Reading a nanobody interface on a thioredoxin-like protein

A lone histidine, in a loop just ahead of a leucine and a proline, marks this site on a thioredoxin-like protein from Dielma fastidiosa. A second loop and a helical stretch complete the surface.

Target sequence, possibly one domain of the protein: MKKFKLIQLNGDVCAGCAQNLPVVRQVLANRDDCDFVEIGELEEIAKIVRRYGLTHLPALVLLGNNEFIGEVHGYQPEEILAVWLDAKIEQFNRQGERA

Starting nanobody: QVQLQESGGGLVQAGGSLRLSCAASGSGFYITAMGWYRQAPGKEREFVAGINLVGNTDYADSVKGRFTISRDNAKNTVYLQMNSLKPEDTAVYYCAVDAGNILGRPLNLRSTYNYWGQGTQVTVSS

Backbone model:
């Protein structure tokens, strides 16, 4: 299991969420520290909602060492998603280094 | 667009049981809440039961202990198991859903639900 996991919540209510998949694959192509998982079944989405106390259904959930560190709603262009992912991972790693 | 189809209504003797089903189809795979309302002749439509995506429930006081709401997230279907039926349970029962992405809306509030079924008749004879 890699240190980071990006989870895409697929569903009909978010028309743009499935469009993220090619973008996610491009963003992750140049790194090896982040697993990617798609979840489309509503029962599994309900588990994510329950576990992390979500108030809205996001398109993407980012975990670091199985801790919630970020979420994305709707479709995101490649540049925006890449910057967001880098920032979240850098922040999480820096917190671990200071300890 | 969400389409709702109720089934399971009918005529039953007092003390009997019925199970209502409501299947949601169309673009409503993220149905964050589902519920049942009922309307007897000459009365206003009233809340019966509701259930959210994670399984939290709410019931009208008049049905607690006799009715059980459940949902099958794989089928986008809500059920109402009605036991110990009384003549005062006679009504048209309406399925209602919150099709959206906001979680935690009050289950007993009519404005929570943005799509409604056509209703199924339940008649309880004495």
């Amino acid at each position: 299991m890699k240190k980071f996991k990006l989870i895409q919540l697929n569903g009909d209510v978010c028309a743009g969420c499935a469009q993220n998949l090619p973008v996610v694959r491009q963003v992750l192509a140049n790194r090896d520290d982040c697993d990617f998982v798609e979840i489309g079944e509503l029962e599994e989405i309900a588990k994510i909602v329950r576990r992390y106390g979500l108030t809205h259904l996001p398109a993407l959930v980012l975990l670091g060492n199985n801790e919630f560190i970020g979420e994305v709603h709707g479709y995101q262009p490649e540049e925006i998603l890449a910057v967001w992912l880098d920032a979240k991972i850098e922040q999480f790693n820096r917190q671990g280094e200071r300890a | 667009q969400v389409q709702l189809q109720e089934s399971g209504g009918g005529l039953v003797q007092a003390g009997g049981s019925l199970r209502l089903s409501c299947a949601a189809s169309g673009s409503g795979f993220y149905i964050t809440a589902m519920g049942w309302y009922r309307q007897a002749p000459g009365k206003e439509r009233e809340f019966v039961a509701g259930i959210n995506l994670v399984g939290n429930t709410d019931y009208a006081d008049s049905v607690k202990g006799r009715f059980t709401i459940s949902r099958d997230n794989a089928k986008n279907t809500v059920y109402l198991q009605m036991n110990s039926l009384k003549p005062e349970d006679t009504a048209v029962y309406y399925c209602a859903v919150d099709a959206g992405n906001i979680l935690g809306r009050p289950l007993n509030l009519r404005s929570t639900y943005n799509y409604w079924g056509q209703g199924t008749q339940v008649t309880v004879s004495s």

All structures and binding changes here are computed predictions, with nothing measured. Numbering runs sequentially along each chain, without an antibody scheme.

Initially, the nanobody's Y30 in CDR1 lies against target N10, G11, V13, L42, I45 and L57. Its CDR2 residues L53 and V54 meet the helix, while CDR3 follows target T55, H56 and L57. Each variant substitutes nanobody residues and is compared with the reference, the best design so far.

Q: What does A33I/G104N do to the starting design?

A: It is predicted to stabilize the complex and becomes the reference. N104 in CDR3 rests against target T55, where glycine made no lasting contact. Position 33 in CDR1 stays off the target. The new packing may help, but the two effects cannot be separated.

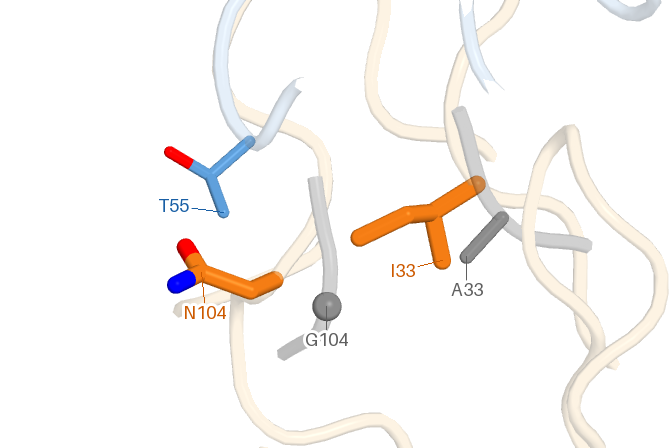
G104N and A33I with target T55, showing old side chains in gray, new ones in orange and target residues in blue. Here and below, any dashes link polar atoms that lie close in one sampled model; the description keeps to bonds found in a majority of the models.

Q: How does F29R/I102Q/L103F fare?

A: The calculation favors it, so all three substitutions carry forward. R29 grazes target D12, where phenylalanine grazed V13, and Q102 touches target H56 more lightly than isoleucine did. F103 keeps leucine's contacts with target V49, T55, H56 and L57. Positive charge near the aspartate could help, though the contacts offer no clear explanation.

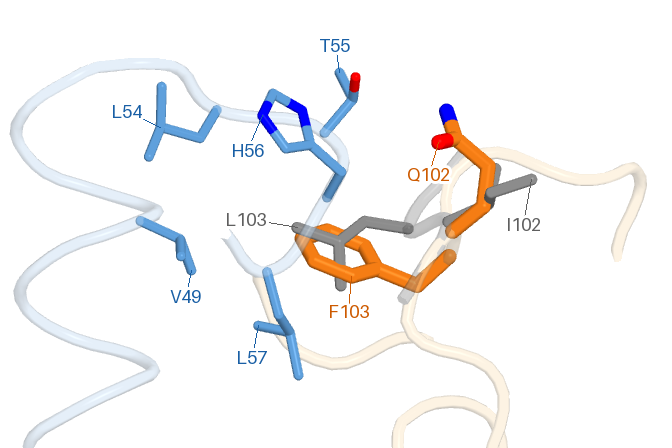
L103F and I102Q beside target V49 and L54 through L57.

Q: What happens with Q102E/F103S?

A: The pair is predicted to destabilize the complex greatly and is dropped. E102 lies against target H56, and S103 hydrogen-bonds to the backbone of target L54 and T55. However, the ring's packing on target V49 and the loop disappears. Polar bonds probably cannot replace that nonpolar cover, although E102 may share the blame.

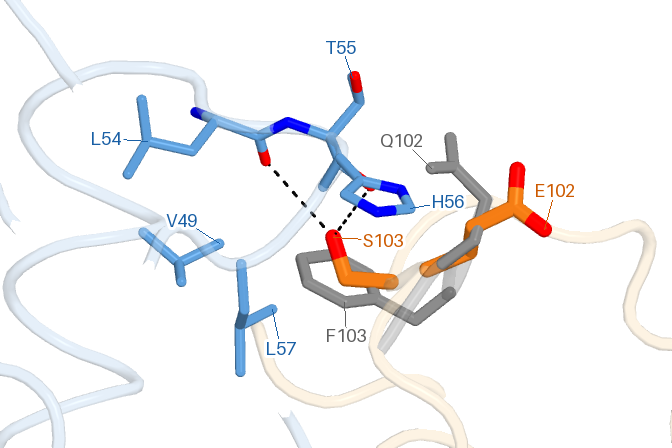
F103S and Q102E with target V49, T55, H56 and L57.

Q: And Y30L/F103L?

A: This variant is disfavored, leaving the reference unchanged. L30 still touches target V13, L42 and I45, but lacks tyrosine's hydrogen bonds to the backbone of target N10 and G40. L103 retains most of the ring's contacts, which suggests that position 30 is the costlier change.

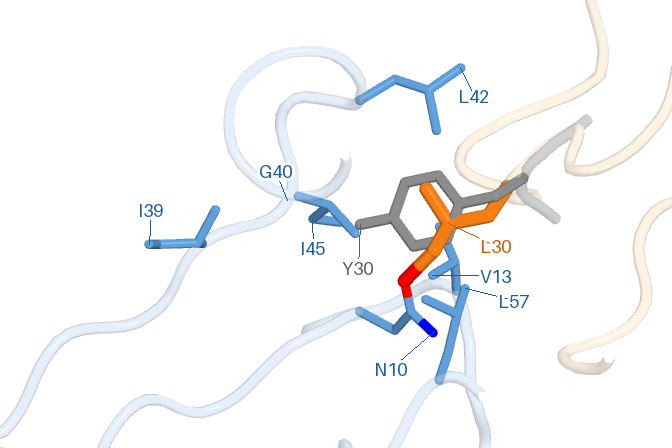
Y30L among target N10, V13, G40, L42, I45 and L57.

Q: Where does T32Y/L53E/N101H lead?

A: It is strongly disfavored and set aside. The model cannot place this nanobody reliably, so its contacts are unknown. In the reference, T32 touches target L57, N101 pairs with that residue's backbone, and L53 covers target L42, A46 and V49. A charge on that greasy helix patch is one plausible problem, and crowding near L57 is another.

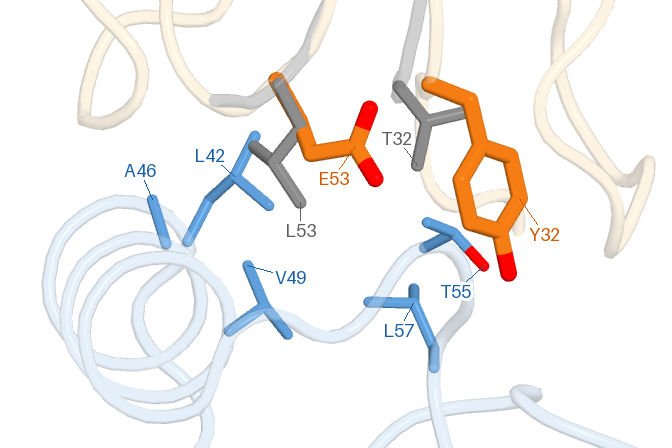
L53E and T32Y, overlaid on the earlier design's pose, near target L42, A46, V49 and L57.

Q: What about Y30K/F103L?

A: The calculation favors this pair, and it becomes the reference. K30 gives up tyrosine's hydrogen bonds and lies along target G11, D12 and I45, bonding to D12 through its own backbone. The nanobody's G28 now pairs with the backbone of target V13, and its N101 bonds to the backbone of D12. L103 keeps the ring's contacts.

Since Y30L/F103L differs only at position 30, lysine is the better predicted choice there than leucine. Its flexible, positive side chain may help CDR1 settle around the aspartate, which forms a salt bridge with the nanobody's R29 in this design.

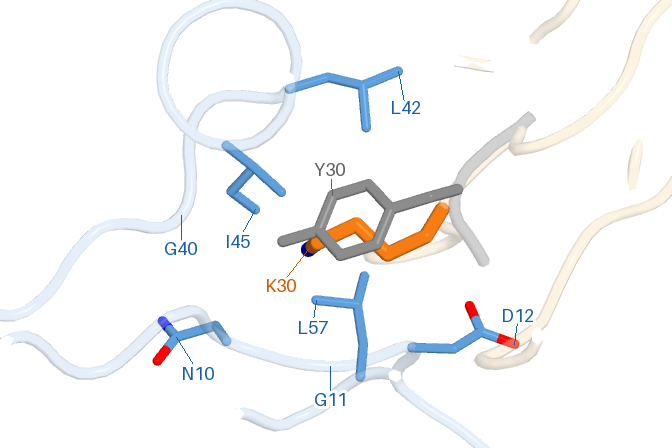
Y30K with target N10, G11, D12, G40 and I45.

Q: How does K30Y/N101S/Q102I compare?

A: A large destabilization is predicted, so K30 stays. Tyrosine recovers its original contacts, but the R29 salt bridge to target D12 and the G28 bond to target V13 vanish. S101 also loses D12, while I102 still meets target H56. Broad aromatic packing seems a poor trade for the network around the aspartate.

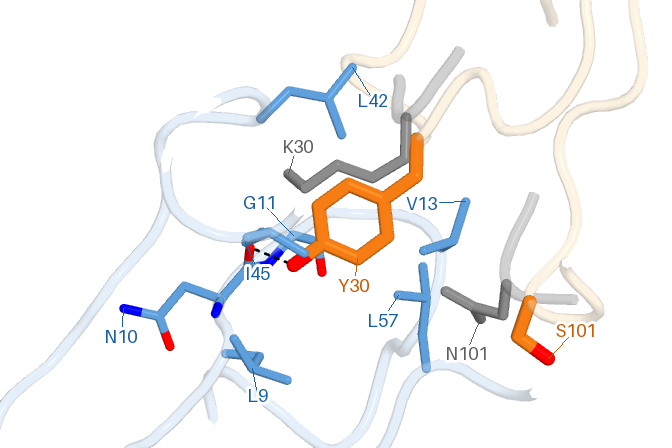
K30Y and N101S near target N10, G11, V13, L42, I45 and L57.

Q: What is the effect of V54I/D98N?

A: Predicted stability is essentially unchanged, and neither substitution is kept. Like valine, I54 leans on target V49 and R50 and bonds to R50 through its backbone. Position 98 in CDR3 has no persistent target contact as either residue.

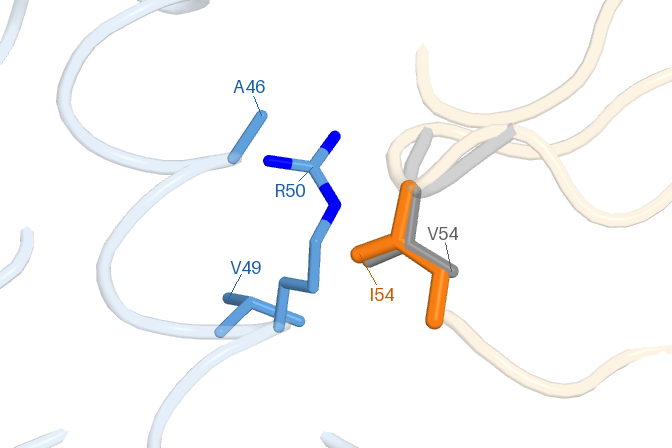
V54I beside target A46, V49 and R50.

Q: What follows from K30I/I31V/L103F?

A: The calculation strongly disfavors it, and the reference stands. I30 touches target G11, L42 and I45 but leaves D12, and the R29 salt bridge and G28 backbone bond are lost. V31 skims target L42 as isoleucine did, while F103 adds target L54. Because F103 appeared in an earlier favored variant, the CDR1 disruption is the likelier cause.

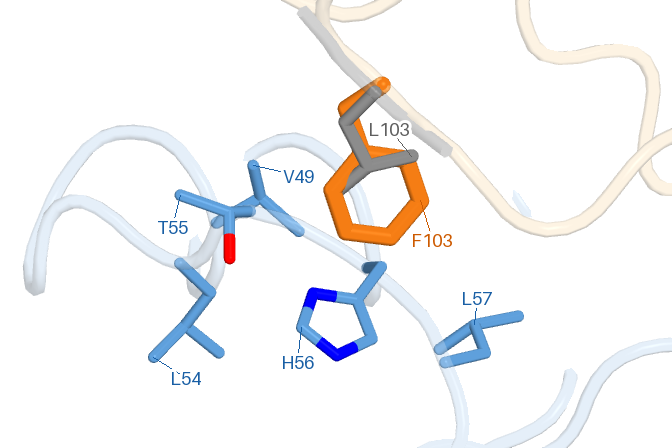
L103F against target V49 and L54 through L57.

Q: How is I31V/V54I/N101E judged?

A: It comes out about level in the calculation and is not adopted. V31 and I54 reproduce the old contacts. E101 loses target D12 but keeps the backbone pairing with target L57, which needs no particular side chain. K30 trades its bond to D12 for bonds to the backbone of target G11 and G40, perhaps compensating.

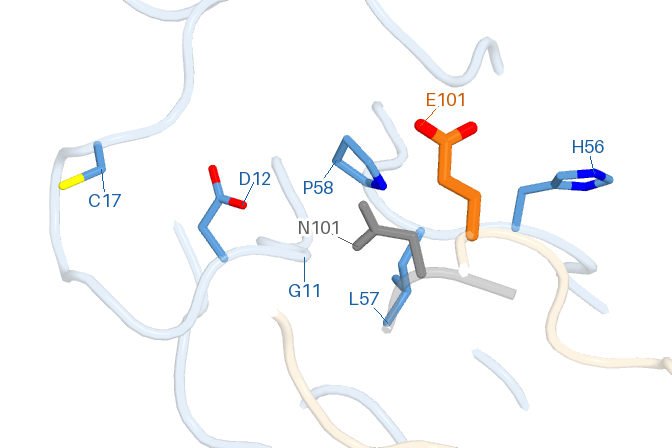
N101E near target G11, D12, H56 and L57.

Q: What does I31W/V54H/L103F do?

A: It is predicted to destabilize the complex severely and is discarded. No dependable binding arrangement emerges. Previously, I31 only brushed target L42, V54 sat on target V49 and R50, and L103 lay along the histidine loop. The added rings may crowd the interface, but no single one can be blamed.

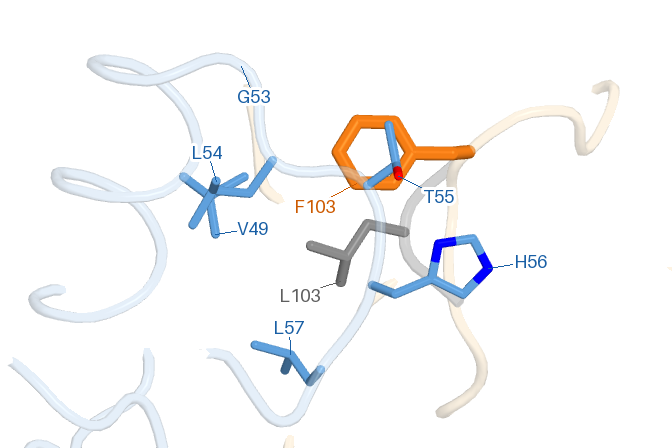
L103F, superimposed on the earlier design's pose, with target V49 and L54 through L57.

Q: What comes of G28L/L53M/N104S?

A: It is heavily disfavored and goes no further. M53 extends beyond target L42 and A46 to I45 and L57, while S104 nearly loses target T55. L28 lacks glycine's backbone bond to target V13, and both the R29 salt bridge and the K30 contacts with target D12 disappear. Glycine may permit a CDR1 shape that leucine cannot readily adopt.

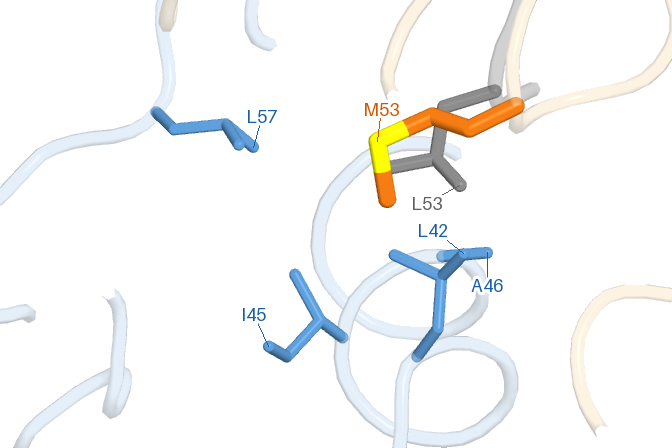
L53M among target L42, I45, A46 and L57.

Q: And K30F/N101G/N104R?

A: The calculation goes sharply against it, so the reference holds. F30 spreads over target L9, N10, G11, L42, I45 and L57. G101 keeps only the backbone pairing with L57, and R104 still touches target T55. Nanobody positions 29, 30 and 101 all release target D12, which probably outweighs the wider packing.

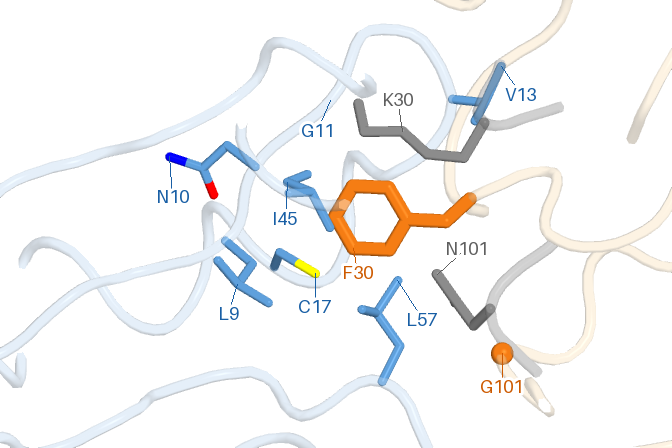
K30F and N101G near target L9, N10, G11, I45 and L57.

Q: What does V54I/N101E give?

A: It is predicted to leave stability about the same and is not retained. I54 behaves like valine, E101 holds target L57 but loses D12, and K30 again bonds to target G11 and G40. The R29 salt bridge survives. The similar outcome with I31V included suggests that this substitution matters little.

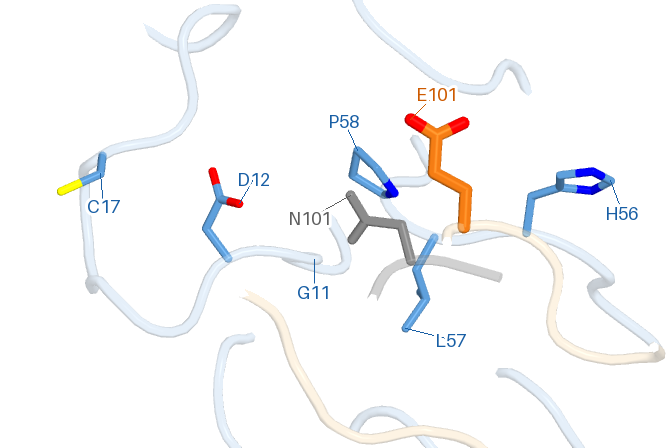
N101E with target D12, H56, L57 and P58.

Q: How about V54I/R110E?

A: The calculation has no clear preference, and the reference remains. I54 stays on target V49 and R50, though its backbone bond lapses. Position 110 in CDR3 has no stable target contact with either charge, which may explain why the reversal is tolerated.

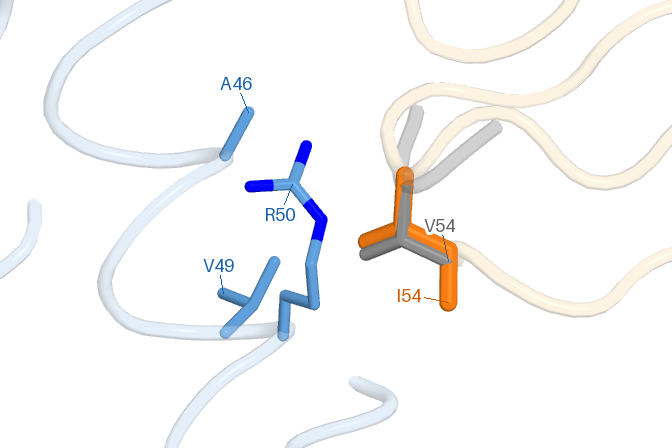
V54I next to target V49 and R50.

Q: What happens with I31V/A99L?

A: It is predicted to destabilize the complex and is left behind. V31 still skims target L42. L99 in CDR3 presses on target D12, which alanine only grazed, and N101 loses its bond to D12's backbone and its packing on target L57. Since I31V seemed harmless before, nonpolar bulk beside the aspartate is the likely cause.

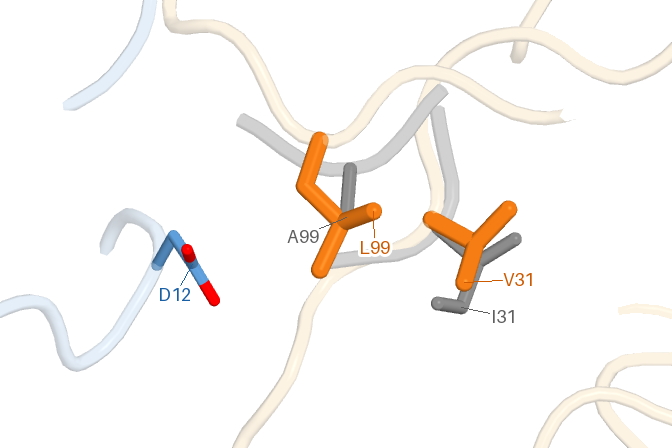
A99L and I31V with target D12.

The best design overall is the one reached with Y30K/F103L. It carries F29R/Y30K/A33I/I102Q/G104N relative to the start, with leucine restored at 103. The calculation strongly favors it over the starting nanobody, although confidence in its interface is only moderate.

Final nanobody: QVQLQESGGGLVQAGGSLRLSCAASGSGRKITIMGWYRQAPGKEREFVAGINLVGNTDYADSVKGRFTISRDNAKNTVYLQMNSLKPEDTAVYYCAVDAGNQLNRPLNLRSTYNYWGQGTQVTVSS

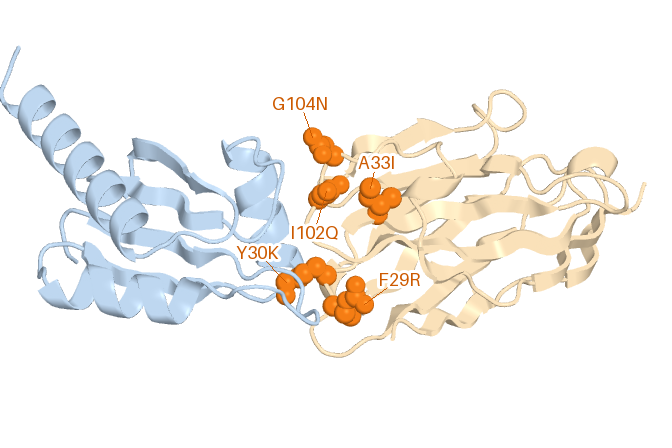
The whole final complex, with the target pale blue, the binder pale orange and side chains that differ from the start as orange spheres.

The predictions favor a binder that surrounds target D12 with positive and polar groups: arginine at 29 for the salt bridge, lysine at 30, glycine at 28 for backbone pairing with target V13, and a small residue at 99. In CDR3, positions 101 and 103 pair with the backbone of target L57 and T55. Asparagine or glutamate serves at 101, while 103 suits a sizeable nonpolar side chain such as leucine, with N104 resting on T55. The target helix is met by leucine at 53, valine or isoleucine at 54, and framework N73, which bonds to target E43.

The calculation argues against losing the D12 salt bridge for extra hydrophobic packing. Serine at 103, charge at 53 and bulky rings at 31, 32 or 54 also look risky, though each is seen only alongside other substitutions.